A glutamate on one of the helices of an Actinomycetes thioesterase stood out in this binding site: in the starting model, the nanobody's CDR2 loop gathered around it. Nearby lay a small hydrophobic patch, a glycine-bearing loop and a helix carrying a pair of acidic side chains. Every structure and outcome here was computed, with predicted complexes judged at their interface, and nothing was measured.

The target: MLPVRRRVEHSDTDAYGVVHFARYPAMQETALLDNLERLGVGLAVLAEEGLGLIVVEARTRYHAPARYPDELTLEPVVGHLGIARARIDTLIRRTTDGAELASGSLVVALTDRLTGAPRTLSPALHTVLEENRSDVRP

The starting nanobody: QVQLQESGGGLVQAGGSLRLSCKASGIVDEIQLTTWYRQAPGKERELVALITKKGGTNTVDSVKGRFTISRDNVQNTVYLEMNNLKPEDTAVYYCNATVSGSARRYWGQGTQVTVSS

Predicted structure:
Amino acid sequence: MLPVRRRVEHSDTDAYGVVHFARYPAMQETALLDNLERLGVGLAVLAEEGLGLIVVEARTRYHAPARYPDELTLEPVVGHLGIARARIDTLIRRTTDGAELASGSLVVALTDRLTGAPRTLSPALHTVLEENRSDVRP
Amino acid sequence: QVQLQESGGGLVQAGGSLRLSCKASGIVDEIQLTTWYRQAPGKERELVALITKKGGTNTVDSVKGRFTISRDNVQNTVYLEMNNLKPEDTAVYYCNATVSGSARRYWGQGTQVTVSS
């Protein structure tokens, strides 16, 4: 997986002038989805196969504040890959000084888009994630 | 744009072999995933095998051990080698390429494979 750049917007910040804690899961999702699209297994491709991608768990740890107009580097890696689920771990750094601002994980799964029933990871998604699992640095 | 040209289909007796080809032209450097699908009459299209840009492969259980996917990067051609063919393998086989960035997918015209008993 490759790093993703994201500028902090003023609308990301709270009353203390720092990025609101609830913004970080969306940043983790952005890093994941941008990589899936780049690798040819994005949401539109999954939908053509009758599949939806869901987040079944999100975790975030906060290390230091991010502020407008910081530029962030979002660094996703495949942490765990199973038959039905994958955990994507993301480190969030300030681009200018490399400071670690947040870290977290998303656990994702597939569903049948018509029924919502759980599905195993598709052959394409599993193969793409597997060959990117050993590449902790893109 | 990517253009895909499939070839190698035909009529074969059960237990026989065919090799399908999917030749890509256009922006071939942007192809991230090449997939063979098949569709029998009255059935949904199903994935058969895939190969990634990095060379990772996957073949579905129903054809595992009988079908092999491979790629020639000089000719920009993806192959599906089909051995020990069975009547249930009868379908139109489609090649699909997915390119980076926009999740754009490009389809070949399809090639008929007919396996007689």

Numbering runs sequentially along each chain, with no antibody scheme. That glutamate was the target's Glu131, and the patch comprised its Pro123, Ala124 and Thr127. The nanobody's CDR3 lay along the target's Arg38, Gly40, Val45, Glu48 and Glu49. Swaps always refer to the nanobody, and each variant was compared with the working design, the leader at that point.

## Asparagine at 56

Gly56Asn made the nanobody less likely to bind, by the model. In CDR2, glycine had hydrogen-bonded to the target's Glu131 through its backbone. Asparagine also bonded to Glu131, and the nanobody's Thr98 gained a bond to the backbone of target Gly40, so the contacts do not explain the decline. Glycine stayed.

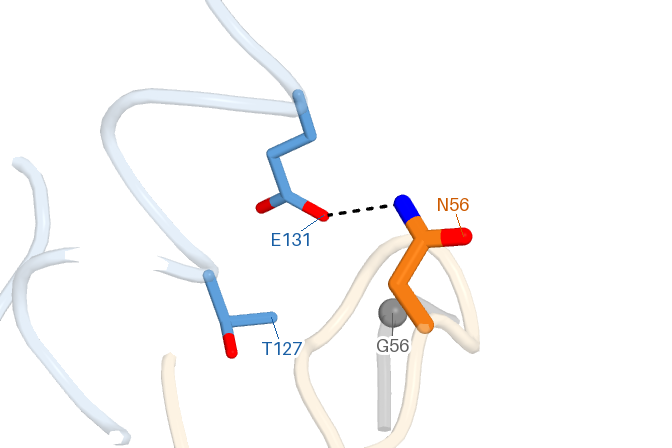
Gly56Asn beside target Thr127 and Glu131, with the old side chain gray, the new one orange and target residues blue. The close-ups each come from a single predicted structure, whose polar contacts are dashed; a bond that most other predictions lack is treated as absent in the text.

## Swaps across the CDRs

With Leu33Trp + Leu50Ala + Ser100Val, predicted binding became far less likely, and no reliable pose emerged. Leu33 in CDR1 had only grazed the target's Gly40, Val41 and Ala124, Leu50 in CDR2 had covered the hydrophobic patch, and Ser100 in CDR3 had rested against Arg38. Tryptophan may have crowded the interface while alanine left a hollow, but the effects cannot be separated.

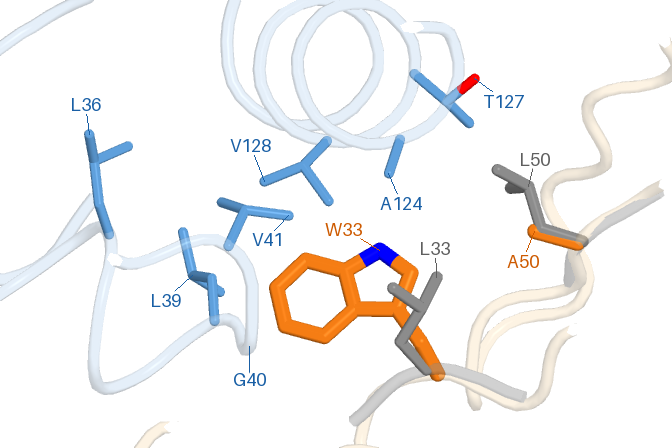
Leu33Trp and Leu50Ala, laid onto the earlier pose, near target Gly40, Val41, Ala124 and Thr127.

## Glutamate at 50

Leu50Glu left the design far less likely to bind in the model, which could not place it with confidence. Leucine had lain against the target's Pro123, Ala124 and Thr127. A carboxylate there would probably have to shed water with no positive partner to compensate. Leucine was kept.

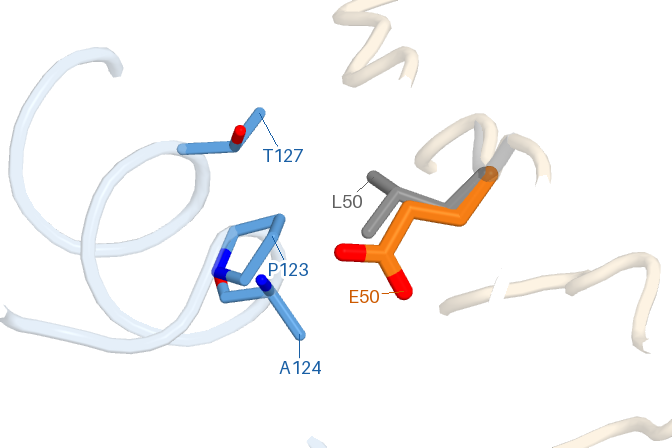
Leu50Glu, laid onto the earlier pose, facing target Pro123, Ala124 and Thr127.

## Positions 52 and 103

Thr52Glu + Ala103Pro sharply lowered the modelled chance of binding and gave no dependable complex. Thr52 in CDR2 had nestled against the target's Glu131 and hydrogen-bonded to it, so glutamate plausibly set like charges together. Ala103 in CDR3 had only brushed the target's Ala44 and Val45, though proline could have distorted the loop. Neither swap was tested alone.

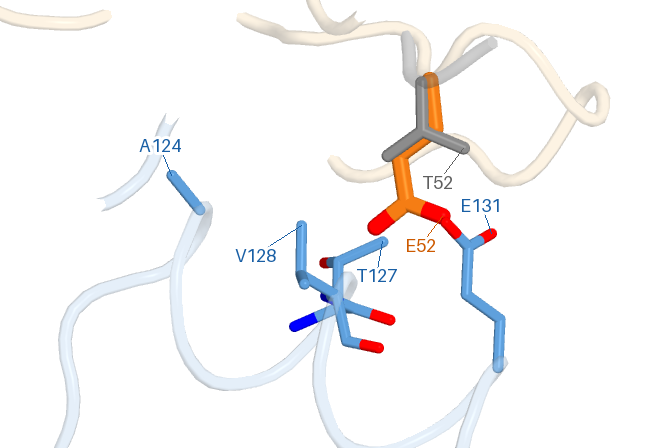
Thr52Glu, laid onto the earlier pose, near target Thr127, Val128 and Glu131.

## Valine at 103

Ala103Val was about as likely to bind as the working design, by the model. Where alanine had skimmed the target's Ala44 and Val45, valine skimmed only Ala44. The nanobody's Thr98 picked up contact with Val45 and a bond to the Gly40 backbone, with no net benefit. Valine was not adopted.

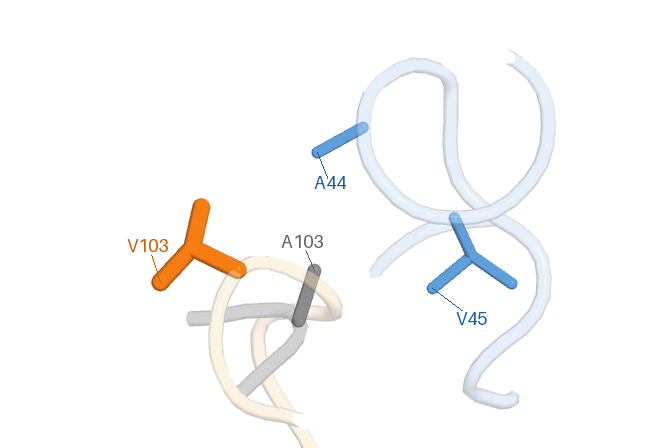
Ala103Val next to target Ala44 and Val45.

## Glycine at 103

The model rated Ala103Gly more likely to bind. Glycine made only faint contact with the target's Val45, and the nanobody's Arg105 stopped leaning on that valine, so added contact was not the explanation. Glycine can adopt backbone angles that alanine and valine find costly, which may have eased CDR3 into place. This became the working design.

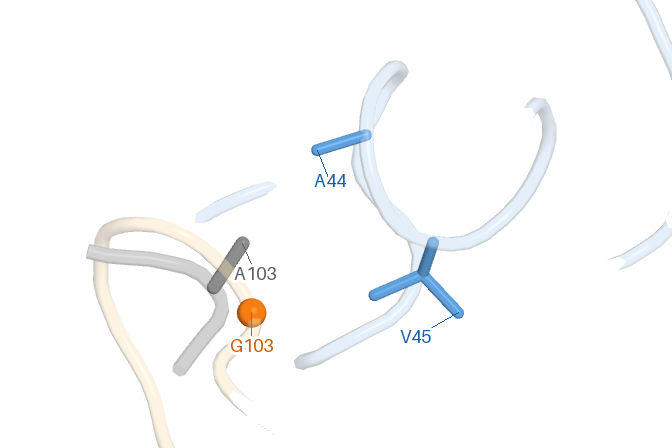
Ala103Gly next to target Ala44 and Val45.

## Leucine at 105

Arg105Leu left the predicted likelihood of binding essentially unchanged. This CDR3 arginine had formed salt bridges with the target's Glu48 and Glu49, whereas leucine lay against Val45 and Glu48. The nanobody's Thr98 also reached Val45, and Thr98 and Ser100 bonded to the target backbone at Gly40 and Arg38, respectively. These gains apparently offset the lost charge pairing. Arginine remained in the working design.

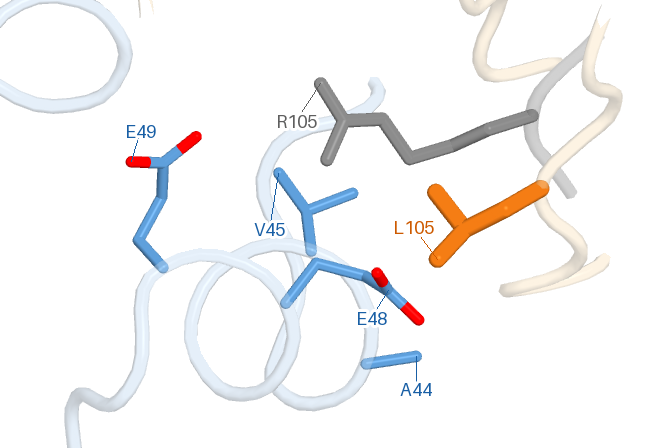
Arg105Leu among target Val45, Glu48 and Glu49.

## Positions 56 and 58

Gly56Ser + Asn58Tyr made binding more likely, according to the model. Serine hydrogen-bonded to the target's Glu131, as glycine's backbone had, and also fitted against it. Tyrosine gave up asparagine's bond to Thr127 but kept contact with Pro123. A compact hydroxyl suits a carboxylate, and aromatic rings sit well against proline, so either CDR2 swap could have helped. Both were carried forward.

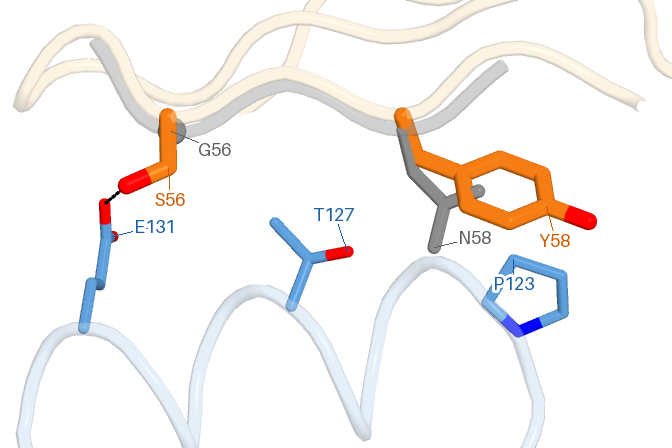
Gly56Ser and Asn58Tyr with target Pro123, Thr127 and Glu131.

## Along CDR3

Val99Tyr + Gly101Glu + Arg105Lys was less likely to bind, by the model. Tyrosine, like valine, hardly reached the target's Gly40. Glu101 went beyond glycine's light touch, forming backbone bonds with Glu37 and Arg38 and resting against Arg38, while the nanobody's Ser100 lost its contact there. Lysine kept the salt bridge to Glu49 but let go of Glu48. Unlike leucine, it added no contact with Val45, which may have contributed. The set was dropped.

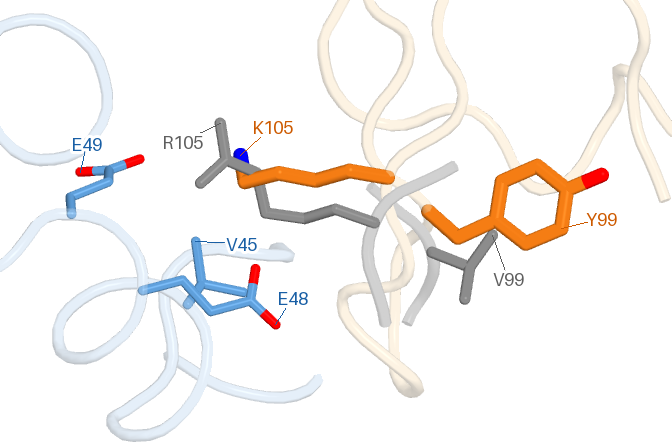
Arg105Lys and Val99Tyr, with target Val45, Glu48 and Glu49.

## Positions 33, 98 and 105

Next came Leu33Ile + Thr98Ser + Arg105Leu, which the model judged more likely to bind. Isoleucine settled against the target's Val128, where leucine had merely grazed Gly40 and Ala124. In CDR3, Ser98 lost threonine's contact with Val45 but stayed against Gly40 and bonded to its backbone. Leu105 traded the salt bridges for contact with Val45, stayed against Glu48 and bonded to it through its own backbone.

Arg105Leu alone had been neutral in an earlier background, so the gain may have come from the other swaps or from the combination. All three entered the working design.

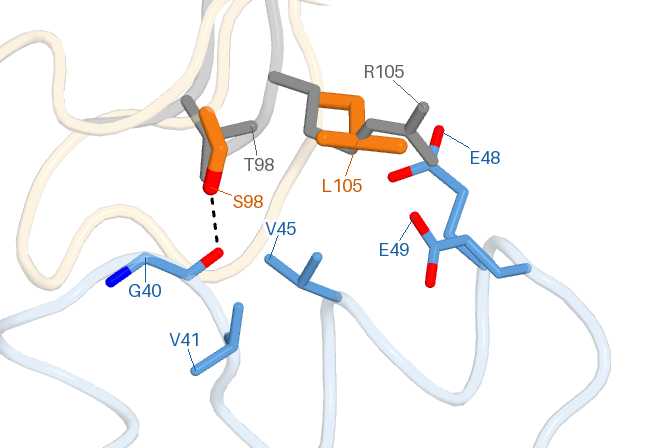
Arg105Leu and Thr98Ser near target Gly40, Val45, Glu48 and Glu49.

## Along CDR2

Leu50Val + Lys54Asn + Tyr58Ile made the nanobody far less likely to bind in the prediction. The shorter Val50 held the target's Ala124 but lost Pro123 and Thr127. Ile58 only skimmed Pro123 and Thr127, where tyrosine had sat firmly on the proline. Asn54 stayed against Glu131 without lysine's hydrogen bond to Asn132. Uncovering the hydrophobic patch was a plausible cause, though all three swaps gave something up.

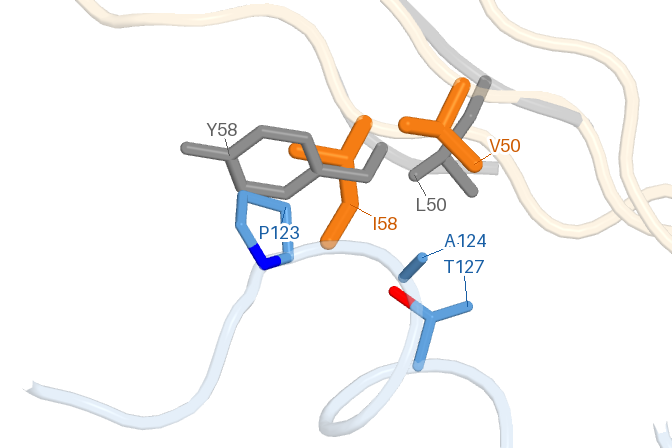
Leu50Val and Tyr58Ile over target Pro123, Ala124 and Thr127.

## Positions 33, 100 and 101

For Ile33Leu + Ser100Lys + Gly101Ile, the modelled chance of binding fell. Leucine lost the target's Val128 and only brushed Val41 and Ala124. Lys100 lay against Arg38, bringing positive charges together and giving up serine's bond to its backbone. Ile101 scarcely met Glu37, with which glycine had by then formed a backbone-to-backbone bond. Any of these losses could have mattered, and none of the swaps was kept.

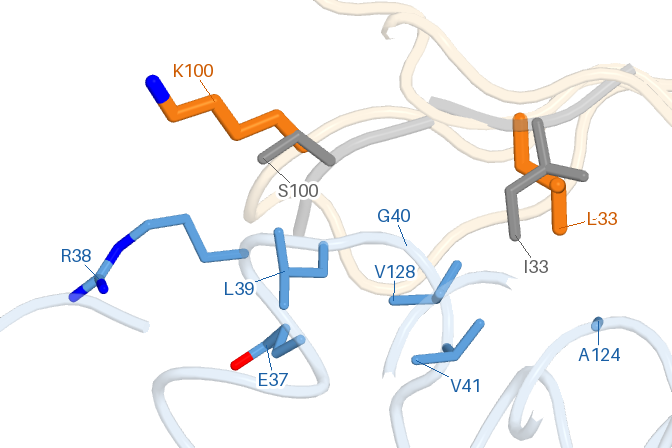
Ile33Leu and Ser100Lys near target Glu37, Arg38, Ala124 and Val128.

## Positions 58, 98 and 100

Tyr58Arg + Ser98Arg + Ser100Tyr came out less likely to bind, by the model. Arg58 left the target's Pro123 for hydrogen bonds to His126 and Thr127 and a salt bridge to Glu130. Arg98 touched Gly40 and Ala124 and paired with Glu49, while Tyr100 leaned on Arg38. The serines' bonds to the Gly40 and Arg38 backbones were gone. The new salt bridges may not have repaid the cost of immobilizing long, well-hydrated side chains. The working design stood.

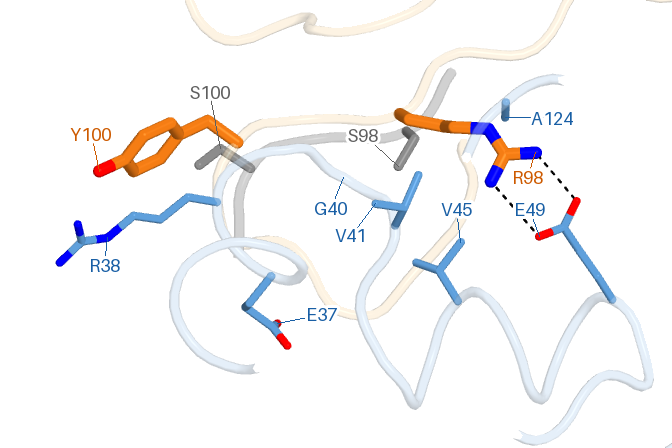
Ser98Arg and Ser100Tyr near target Arg38, Gly40, Glu49 and Ala124.

## Positions 52, 98 and 105

The model found Thr52Val + Ser98Asp + Leu105Glu far less likely to bind and offered no trustworthy pose. Valine removed the hydroxyl with which Thr52 could bond to the target's Glu131. Ser98 had bonded to the Gly40 backbone and Leu105 had lain against Val45 and Glu48, so their replacements put acids near the already acidic Glu48 and Glu49. Repulsion was a reasonable suspect, but it was not isolated.

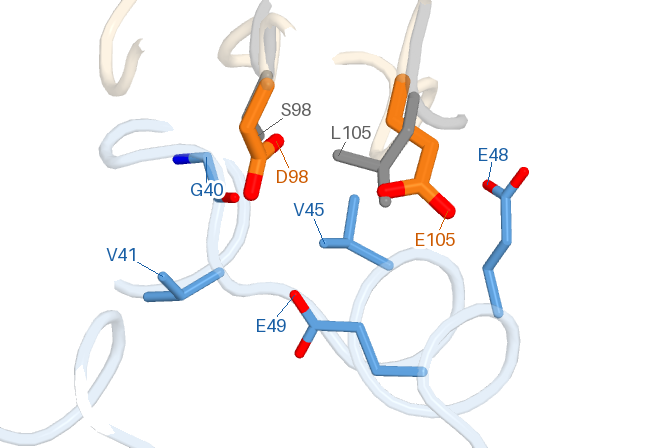
Ser98Asp and Leu105Glu, laid onto the earlier pose, near target Gly40, Val45, Glu48 and Glu49.

## Alanine at 100

Ser100Ala made binding neither more nor less likely, by the model. Serine's hydrogen bond to the backbone of the target's Arg38 gave way to simple contact with that residue. The bond therefore seemed dispensable, at least with another small side chain in place. Serine was retained.

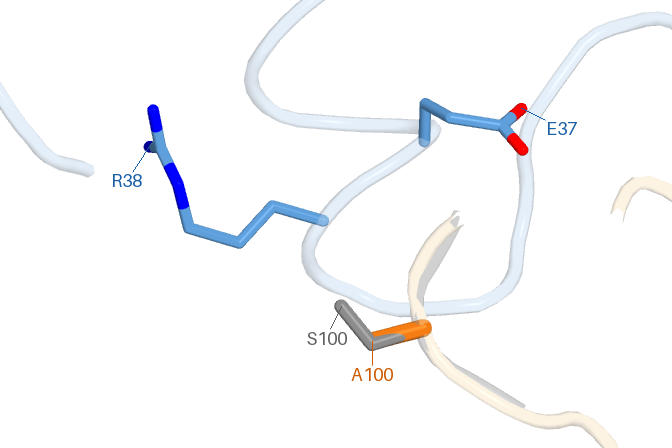
Ser100Ala beside target Glu37 and Arg38.

## Positions 56 and 98

After Ser56Pro + Ser98Gly, predicted binding was far less likely. Proline still touched the target's Glu131 but, having neither a hydroxyl nor a backbone NH, could not donate a hydrogen bond. Gly98 lost serine's bond to Gly40 and hardly touched it. The nanobody's Ile33 also shifted from Val128 to Ala124. Loosening CDR2 and CDR3 together may explain the size of the drop, and both serines stayed.

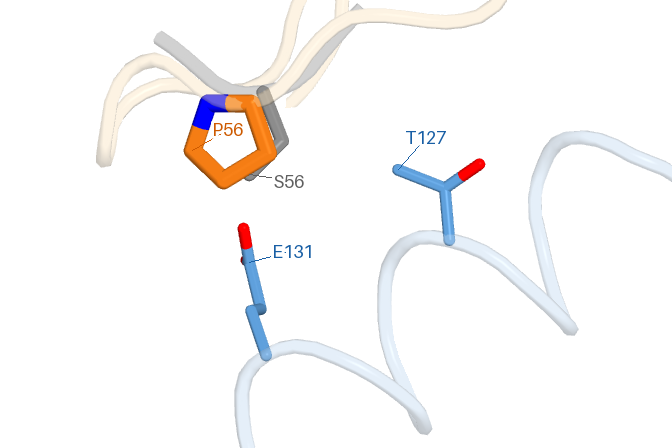
Ser56Pro near target Thr127 and Glu131.

## The resulting design

The best design overall carried Leu33Ile + Gly56Ser + Asn58Tyr + Thr98Ser + Ala103Gly + Arg105Leu. By the model, it was far more likely to bind than the starting nanobody, and its interface was predicted with confidence.

Its sequence: QVQLQESGGGLVQAGGSLRLSCKASGIVDEIQITTWYRQAPGKERELVALITKKGSTYTVDSVKGRFTISRDNVQNTVYLEMNNLKPEDTAVYYCNASVSGSGRLYWGQGTQVTVSS

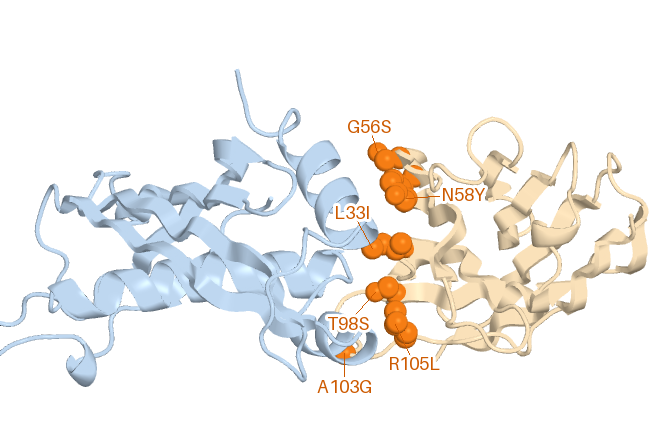
The whole final complex, with the target pale blue, the nanobody pale orange and side chains that differ from the start as orange spheres.

## What this target wants

The predictions favored small hydrogen-bond donors around the target's Glu131, supplied by the nanobody's Thr52 and Ser56, with Lys54 reaching on to Asn132. They also favored nonpolar cover for the neighboring surface: Leu50 across Pro123, Ala124 and Thr127, Leu47 and Tyr58 against Pro123, and Ile33 against Val128.

In CDR3, the favored residues were mostly small: Ser98 bonding to the target's Gly40 backbone, serine or alanine at 100, and glycine at 101 and 103. Position 105 accepted arginine or leucine, so salt bridges to Glu48 and Glu49 appeared optional.

The clearest things to avoid, by the model, were glutamate at 50 and asparagine at 56, each tested alone. Evidence from combined swaps also argued against shortening Leu50, placing acids near the target's glutamates, putting proline at 56 or 103, and adding bulk at 98 to 101.